# Side-chain replacements in a nanobody against a bacterial cofactor biosynthesis protein

The target was a bacterial dinitrogenase iron-molybdenum cofactor biosynthesis domain-containing protein.

Target sequence: MIIFISAQEPKLDGAIDERFGRCPYLIKMDTESGQWEALANPGASHSGGAGVAAAQFLIDQKANVAISGDFGPHAASALAAANVEMRLFGDHTSSVQQILSRYEQGLLPAFK

Starting nanobody, numbered sequentially along its chain: EVQLVESGGGLVQPGGSLRLSCAASGFTFRNYLMSWVRQAPGKGLEWVAVITSLFGDPDYVDSVKGRFTISRDNAKKSLYLQMNSLRAEDTAVYYCARRSKGGNAYDIPGIDVRGQGTLVTVSS

This is the structural model for those sequences.
Amino acid sequence: MIIFISAQEPKLDGAIDERFGRCPYLIKMDTESGQWEALANPGASHSGGAGVAAAQFLIDQKANVAISGDFGPHAASALAAANVEMRLFGDHTSSVQQILSRYEQGLLPAFK
Amino acid sequence: EVQLVESGGGLVQPGGSLRLSCAASGFTFRNYLMSWVRQAPGKGLEWVAVITSLFGDPDYVDSVKGRFTISRDNAKKSLYLQMNSLRAEDTAVYYCARRSKGGNAYDIPGIDVRGQGTLVTVSS
């Protein structure tokens, strides 16, 4: 399963970023192998349509799950059409690793 | 065939310790959240402890925090529960359980495989 998390820093113990479309980094985790990588978010450099650009990037990367602080309506529509599960950070977490543990535990709220 | 086989139960006095083991086979153990659940005499199943697959992060029901330690060895496909400072209310059949993916780690219905259990009796 391929999970993406919006992040401020290119590392697992780094801070999450509430913004899906304009976060500087997207952390890609492959839960089957336990391997991960930090990818530059192509949405961050867009003058408009950042969220749609980020969503398309996830779709091209074969994402199964996207986790962020929020999703704009156009990004959410694109991700939903591609069957990408959307989860929110919720309260009480500050690092990418903490978010991944909480996702595995089923503690992250779904985005509607 | 997916199998979970528990061992290490027995009779122990209050304040004593036991270590439970669970041997897993027939599935990719390292990819699953694993748990211990228990059933006290005349009661339903109760969640005791969980451990995540990615980072091995444990969590516990409040009544056992500080006394029980869950751990896993992915190379040996084994799950463990170290139980210290045992109390009479810890008397139960203890089950090793595999968690189905995508559910809440703490819900009993989210368990898709469990073993036959090992009995722990805490009595003076």

All structures and effects on binding were computed with a model, not measured.

The first variant combined F55→I, G103→P and Y106→I, and was predicted to bind far worse than the starting design. Originally, F55 in CDR2 rested against the target's L12, Q97 and L100, while in CDR3 Y106 lay against target L107 and G103 skimmed the surface. The variant could not be placed reliably on the target. Losing two aromatic rings may have cost nonpolar contact, and proline may have distorted the loop.

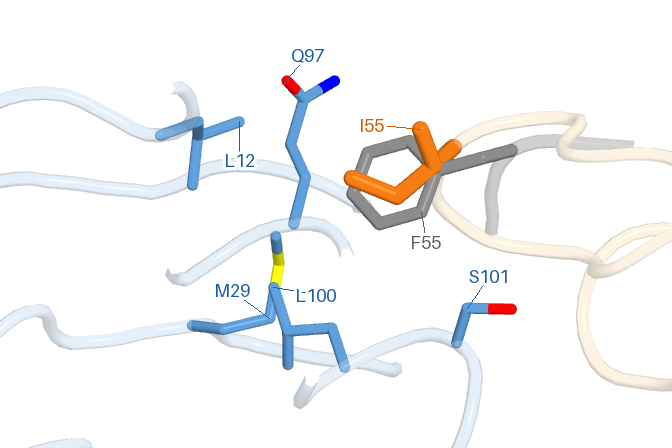
F55→I is shown with target L12, Q97 and L100, the old side chain in gray, the new in orange and target residues in blue. Dashes in these pictures mark polar contacts in a single prediction; the text counts only contacts that most of the models share.

T52→K, L54→N and D57→S, all in CDR2, together gave a far poorer predicted binder. T52 had leaned on the target's E104 and Q105, L54 had met its M29 and T31, and D57 had hydrogen-bonded to its S101. No dependable complex emerged, but a polar asparagine would plausibly be a poor substitute for leucine beside a methionine, and lysine might not fit the space of a threonine.

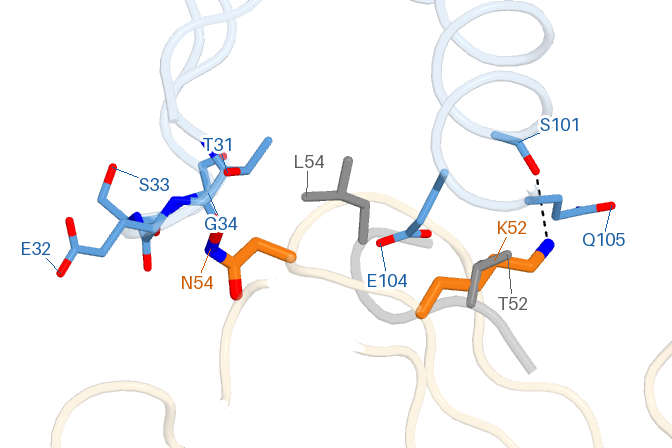
L54→N and T52→K are shown with target T31, S101, E104 and Q105.

The replacements N31→H, D57→G and K101→R were predicted to weaken binding greatly. Each altered a polar contact: N31 in CDR1 had formed a hydrogen bond with target E32, K101 in CDR3 a salt bridge with the same glutamate, and D57 the bond to target S101. Arginine kept the positive charge, whereas glycine left no side chain to bond with. The new geometry was too uncertain to show which change mattered.

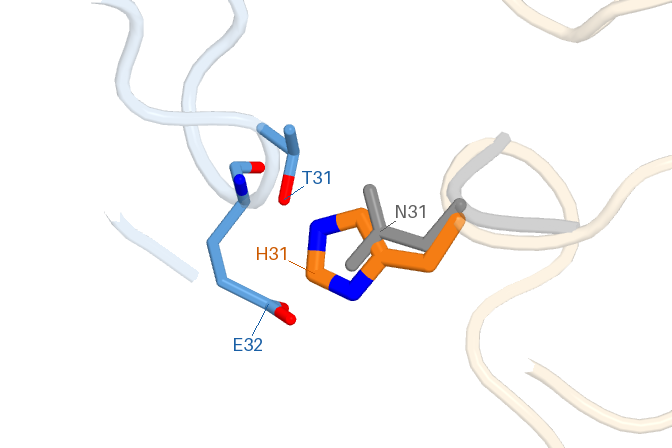
N31→H is overlaid on the earlier pose beside target T31 and E32.

A variant bearing R30→Y, L54→N and N104→Y was far inferior by the score. R30 in CDR1 had hydrogen-bonded to the backbone of target E32, while N104 in CDR3 had only grazed target Q105, G106 and L107. The model found no convincing arrangement. This second setback with N54 suggested a need for leucine there, although other replacements accompanied it both times.

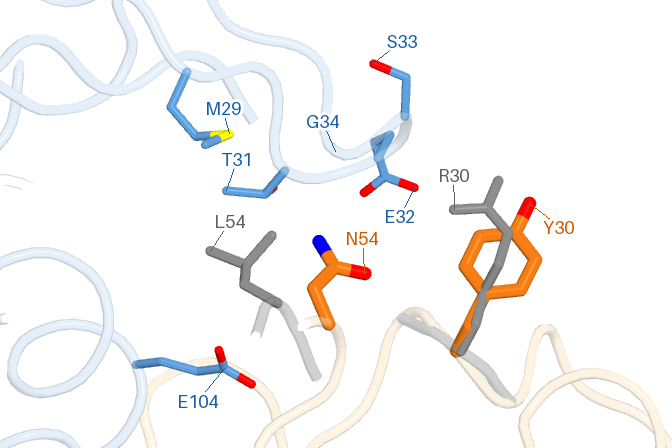
L54→N and R30→Y are overlaid on the earlier pose near target M29, T31, E32 and E104.

With R30→V, G103→L and N104→H, the nanobody was again predicted to bind far worse. Its position on the target was unresolved, but a valine side chain could not have supplied arginine's hydrogen bond to the backbone of target E32. Leucine may also have crowded CDR3 where glycine had made only glancing contact.

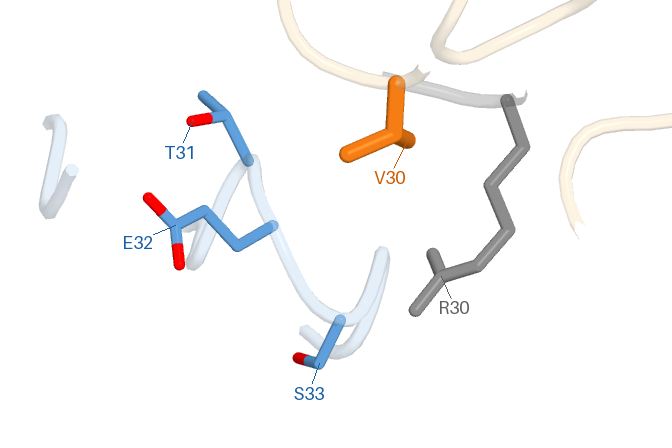
R30→V is shown beside target T31, E32 and S33.

Next came S53→A, S100→R and G103→A, which gave a better predicted binder. In CDR2, A53 gave up serine's side-chain hydrogen bond to target E104 but kept the backbone one, so the hydroxyl appeared dispensable. In CDR3, position 100 had no lasting target contact before or after, and A103 touched as lightly as glycine had. Elsewhere, L54 gained contact with target E104 and Y106 with target Q105, perhaps because the loops settled more closely. No single replacement could be credited, and this variant became the working design.

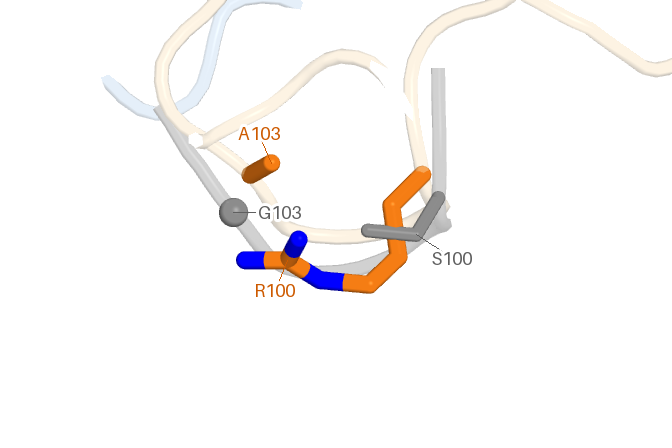
G103→A and S100→R are shown, with no target residue near enough to draw.

Against this working design, R30→E, L54→Y and Y106→R were predicted to weaken binding severely. With no trustworthy complex to inspect, the causes could only be inferred. Glutamate put a negative charge near target E32, tyrosine may have been too large for leucine's place among target M29, T31 and E104, and arginine brought charge to where a ring had met target L107.

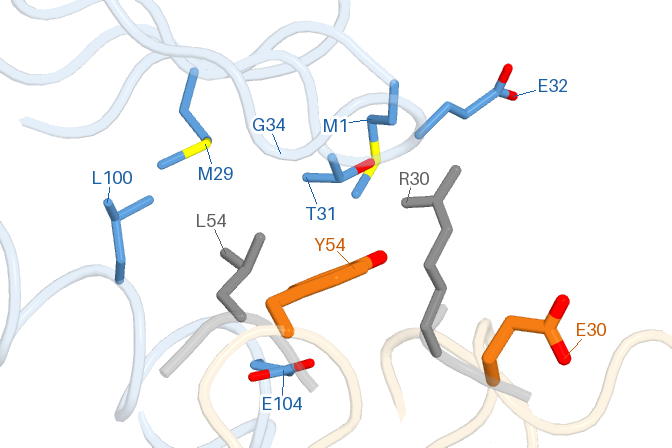
L54→Y and R30→E are shown with target M29, T31, E32 and E104.

The variant with N31→R, A103→F and Y106→L was inferior by the score. R31 turned the hydrogen bond with target E32 into a salt bridge, and F103 reached the target's M1, Y103 and E104. However, L106 lost tyrosine's contacts with target Q105 and L107 and merely brushed target R87, while L54 no longer pressed against target E104. The new contacts apparently did not repay the loss of the old.

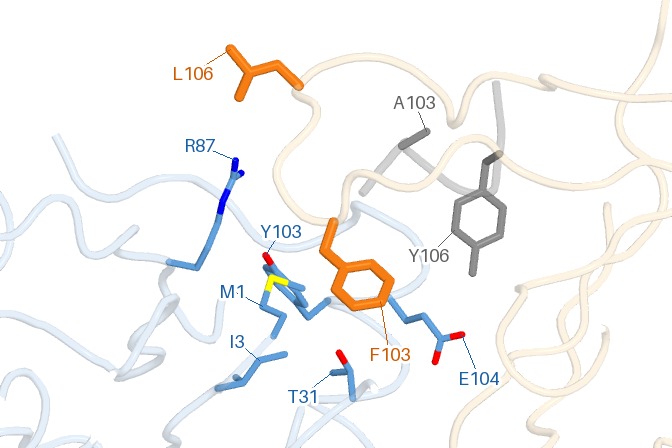
A103→F and Y106→L are shown with target M1, R87, Y103 and E104, the old binder overlaid on the new pose.

Introducing F55→Y, A105→R and Y106→F produced a far poorer predicted binder. A105 in CDR3 had sat against target Q105, their backbones joined by a hydrogen bond, and arginine may have obstructed so close an approach. The aromatic exchanges added a hydroxyl near target L12 and L100 and removed one from binder position 106. Any of these might have contributed, since the variant had no well-defined placement.

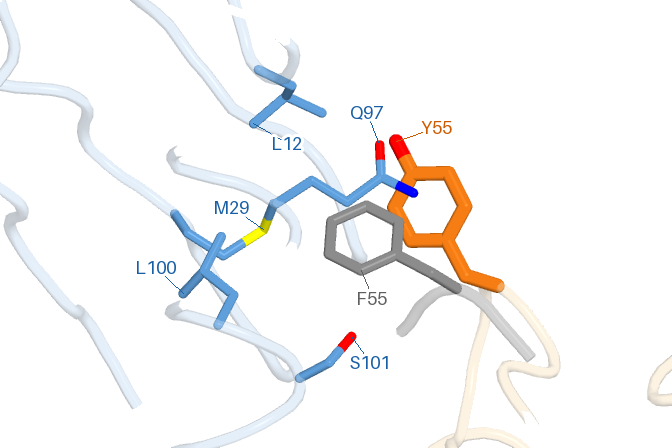
F55→Y is overlaid on the earlier pose among target L12, M29, Q97 and L100.

The combination of L33→Y, F55→L and A103→V was predicted to bind much worse. L33 in CDR1 had rested on target E104 and Q105, where tyrosine would need more room. Leucine at 55 remained nonpolar but, like isoleucine earlier, lacked the broad face of a ring. The variant's own contacts could not be established, so a preference for phenylalanine remained an inference.

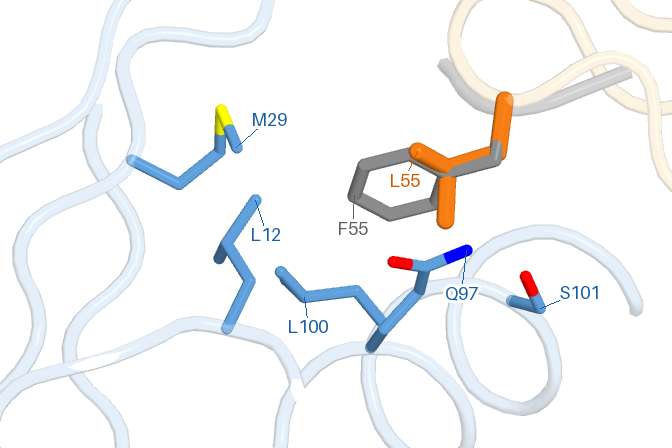
F55→L is overlaid on the earlier pose among target L12, M29, Q97 and L100.

N31→G, together with the reversions A53→S and A103→G, was predicted to weaken binding. G31 lost the hydrogen bond to target E32 and only grazed target T31. S53 kept the backbone bond to target E104 without recovering its side-chain bond, and G103 stayed peripheral. In addition, R30 lost its bond to target E32, and L33 and Y106 their close contact with target Q105. Two added glycines may have loosened the loops.

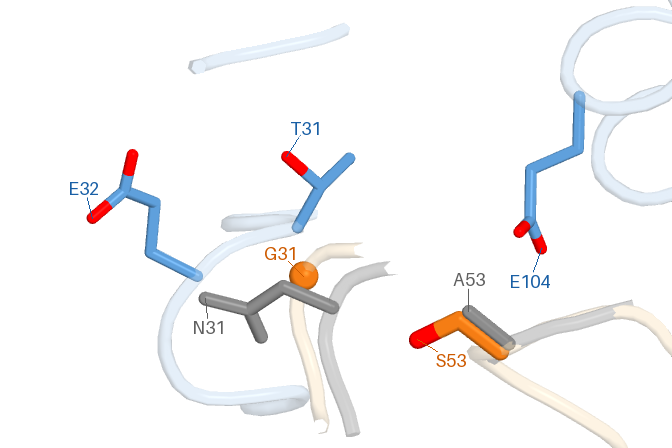
A53→S and N31→G are shown with target T31, E32 and E104.

The variant carrying D57→T, D107→E and G110→S was superior by the score. T57 preserved the hydrogen bond to target S101 and also nestled against that helical residue, as suits a side chain with both a hydroxyl and a methyl group. Positions 107 and 110 in CDR3 made no persistent target contact in either form. Threonine offered the most visible explanation, though it was not tested alone, and all three replacements entered the working design.

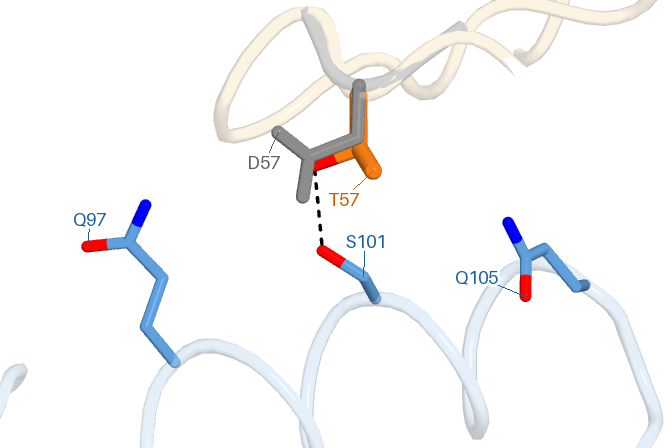
D57→T is shown beside target Q97, S101 and Q105.

With P58→T in CDR2 and R99→P and P109→T in CDR3, the nanobody was predicted to bind better still. None of these positions steadily touched the target before or after, and a hydrogen bond that Y106 had made to target Q105 in the preceding working design was lost. The contacts therefore did not explain the gain, although exchanging prolines could have altered the preferred loop shapes. These replacements were also carried forward.

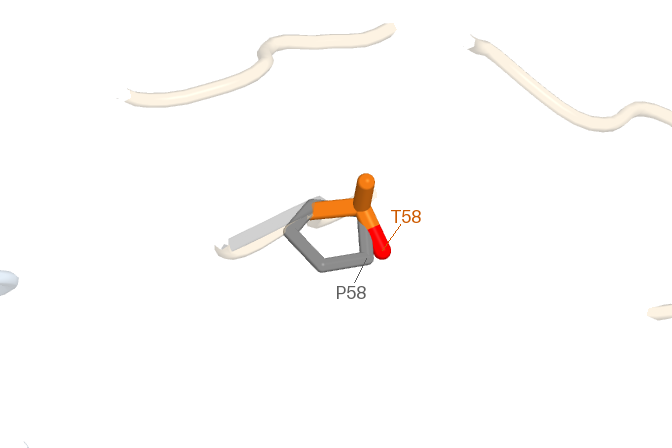
P58→T is shown, with no target residue near enough to draw.

R30→K, G102→I and N104→D made a far poorer predicted binder than the updated working design. Lysine retained the charge but might not have reproduced arginine's bond to the backbone of target E32. In CDR3, G102 and N104 had only skirted the target around G106, yet a branched side chain or a new charge could have disturbed the loop. No reliable structure was available to decide the matter.

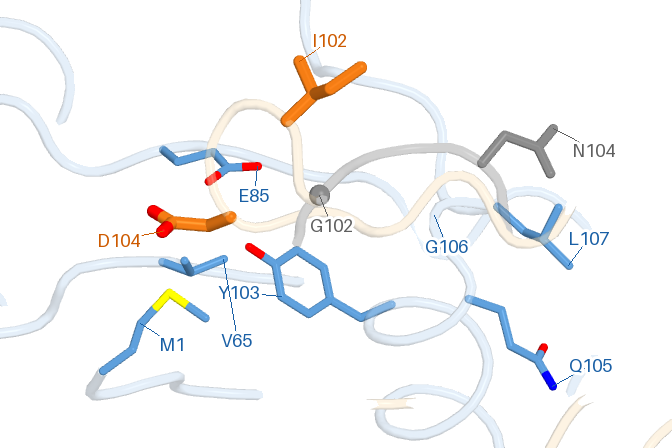
N104→D and G102→I are overlaid on the earlier pose near target Q105, G106 and L107.

Binding was predicted to weaken sharply with L54→G, T57→V and Y106→R. Glycine removed the side chain that had met target M29, T31 and E104. Valine resembled threonine in shape but had no hydroxyl for target S101, and arginine replaced the ring lying on target Q105 and L107. Three contacts were thus at risk together, and the model settled on no clear binding mode.

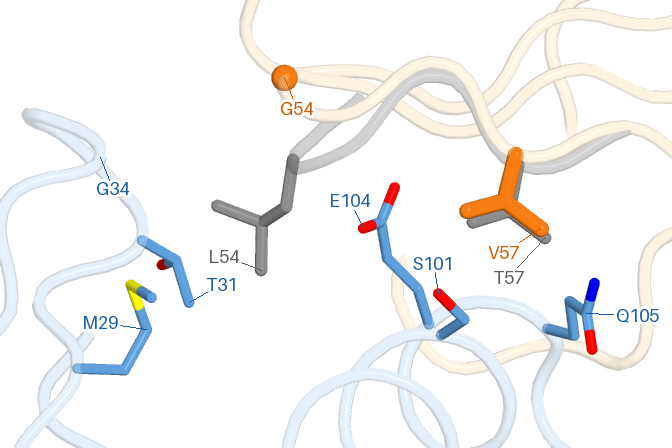
L54→G and T57→V are overlaid on the earlier pose with target M29, T31, S101 and E104.

A variant with N31→M, N104→R and Y106→W was far inferior by the score. M31 lay against target E32 without asparagine's hydrogen bond, and R104 made only faint contact with target Q105 and G106. W106 hydrogen-bonded to target Q105 but lost tyrosine's snug fit against that residue and target L107. The losses at 31 and 106 may have outweighed the new bond.

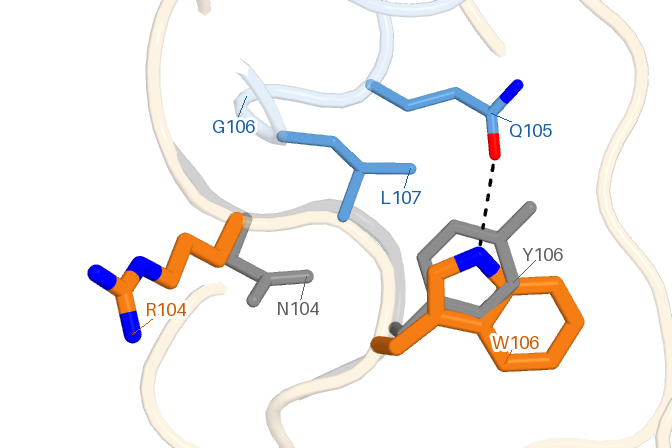
Y106→W and N104→R are shown with target Q105, G106 and L107.

The best design overall was therefore the working design containing S53→A, D57→T, P58→T, R99→P, S100→R, G103→A, D107→E, P109→T and G110→S. It was predicted to bind far better than the starting nanobody, and its interface was modelled with confidence.

Final sequence: EVQLVESGGGLVQPGGSLRLSCAASGFTFRNYLMSWVRQAPGKGLEWVAVITALFGTTDYVDSVKGRFTISRDNAKKSLYLQMNSLRAEDTAVYYCARPRKGANAYEITSIDVRGQGTLVTVSS

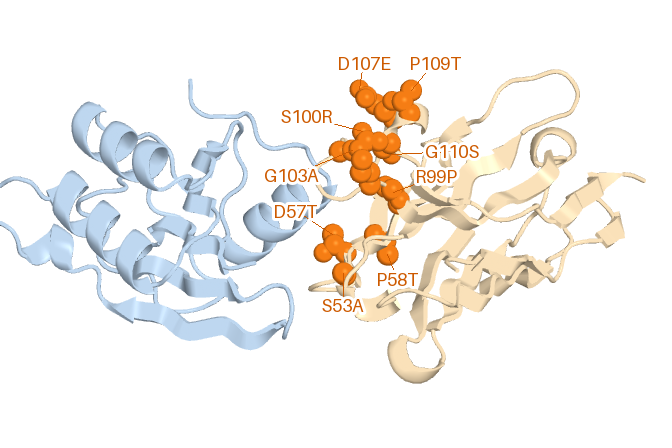
The whole final complex is shown with the target in pale blue, the binder in pale orange and the side chains that differ from the start as orange spheres.

The predictions favored a binder that laid CDR2 against the target helix running from Q97 to Q105. This meant phenylalanine at 55 for the target's L12, M29, Q97 and L100, leucine at 54 for its M29, T31 and E104, and backbone hydrogen bonds from 53 and 54 to its E104. Alanine sufficed at 53, threonine at 57 gave both a bond and close contact with target S101, and the binder's L33 and T52 covered target E104 and Q105.

Around this core, the favored designs kept the hydrogen-bonding R30 and N31 for target E32, a small A105 against target Q105, and Y106 against target Q105 and L107. The initial salt bridge from binder K101 was absent from the final interface. Because replacements always came in threes, each positional preference remained an inference. With that reservation, the predictions argued against replacing L54, F55 or Y106, even with close relatives of the two rings, against removing the CDR1 hydrogen bonds, and against adding bulky side chains at binder positions 102 to 105. They favored modest changes at the interface, combined with changes at loop positions that made little or no contact with the target.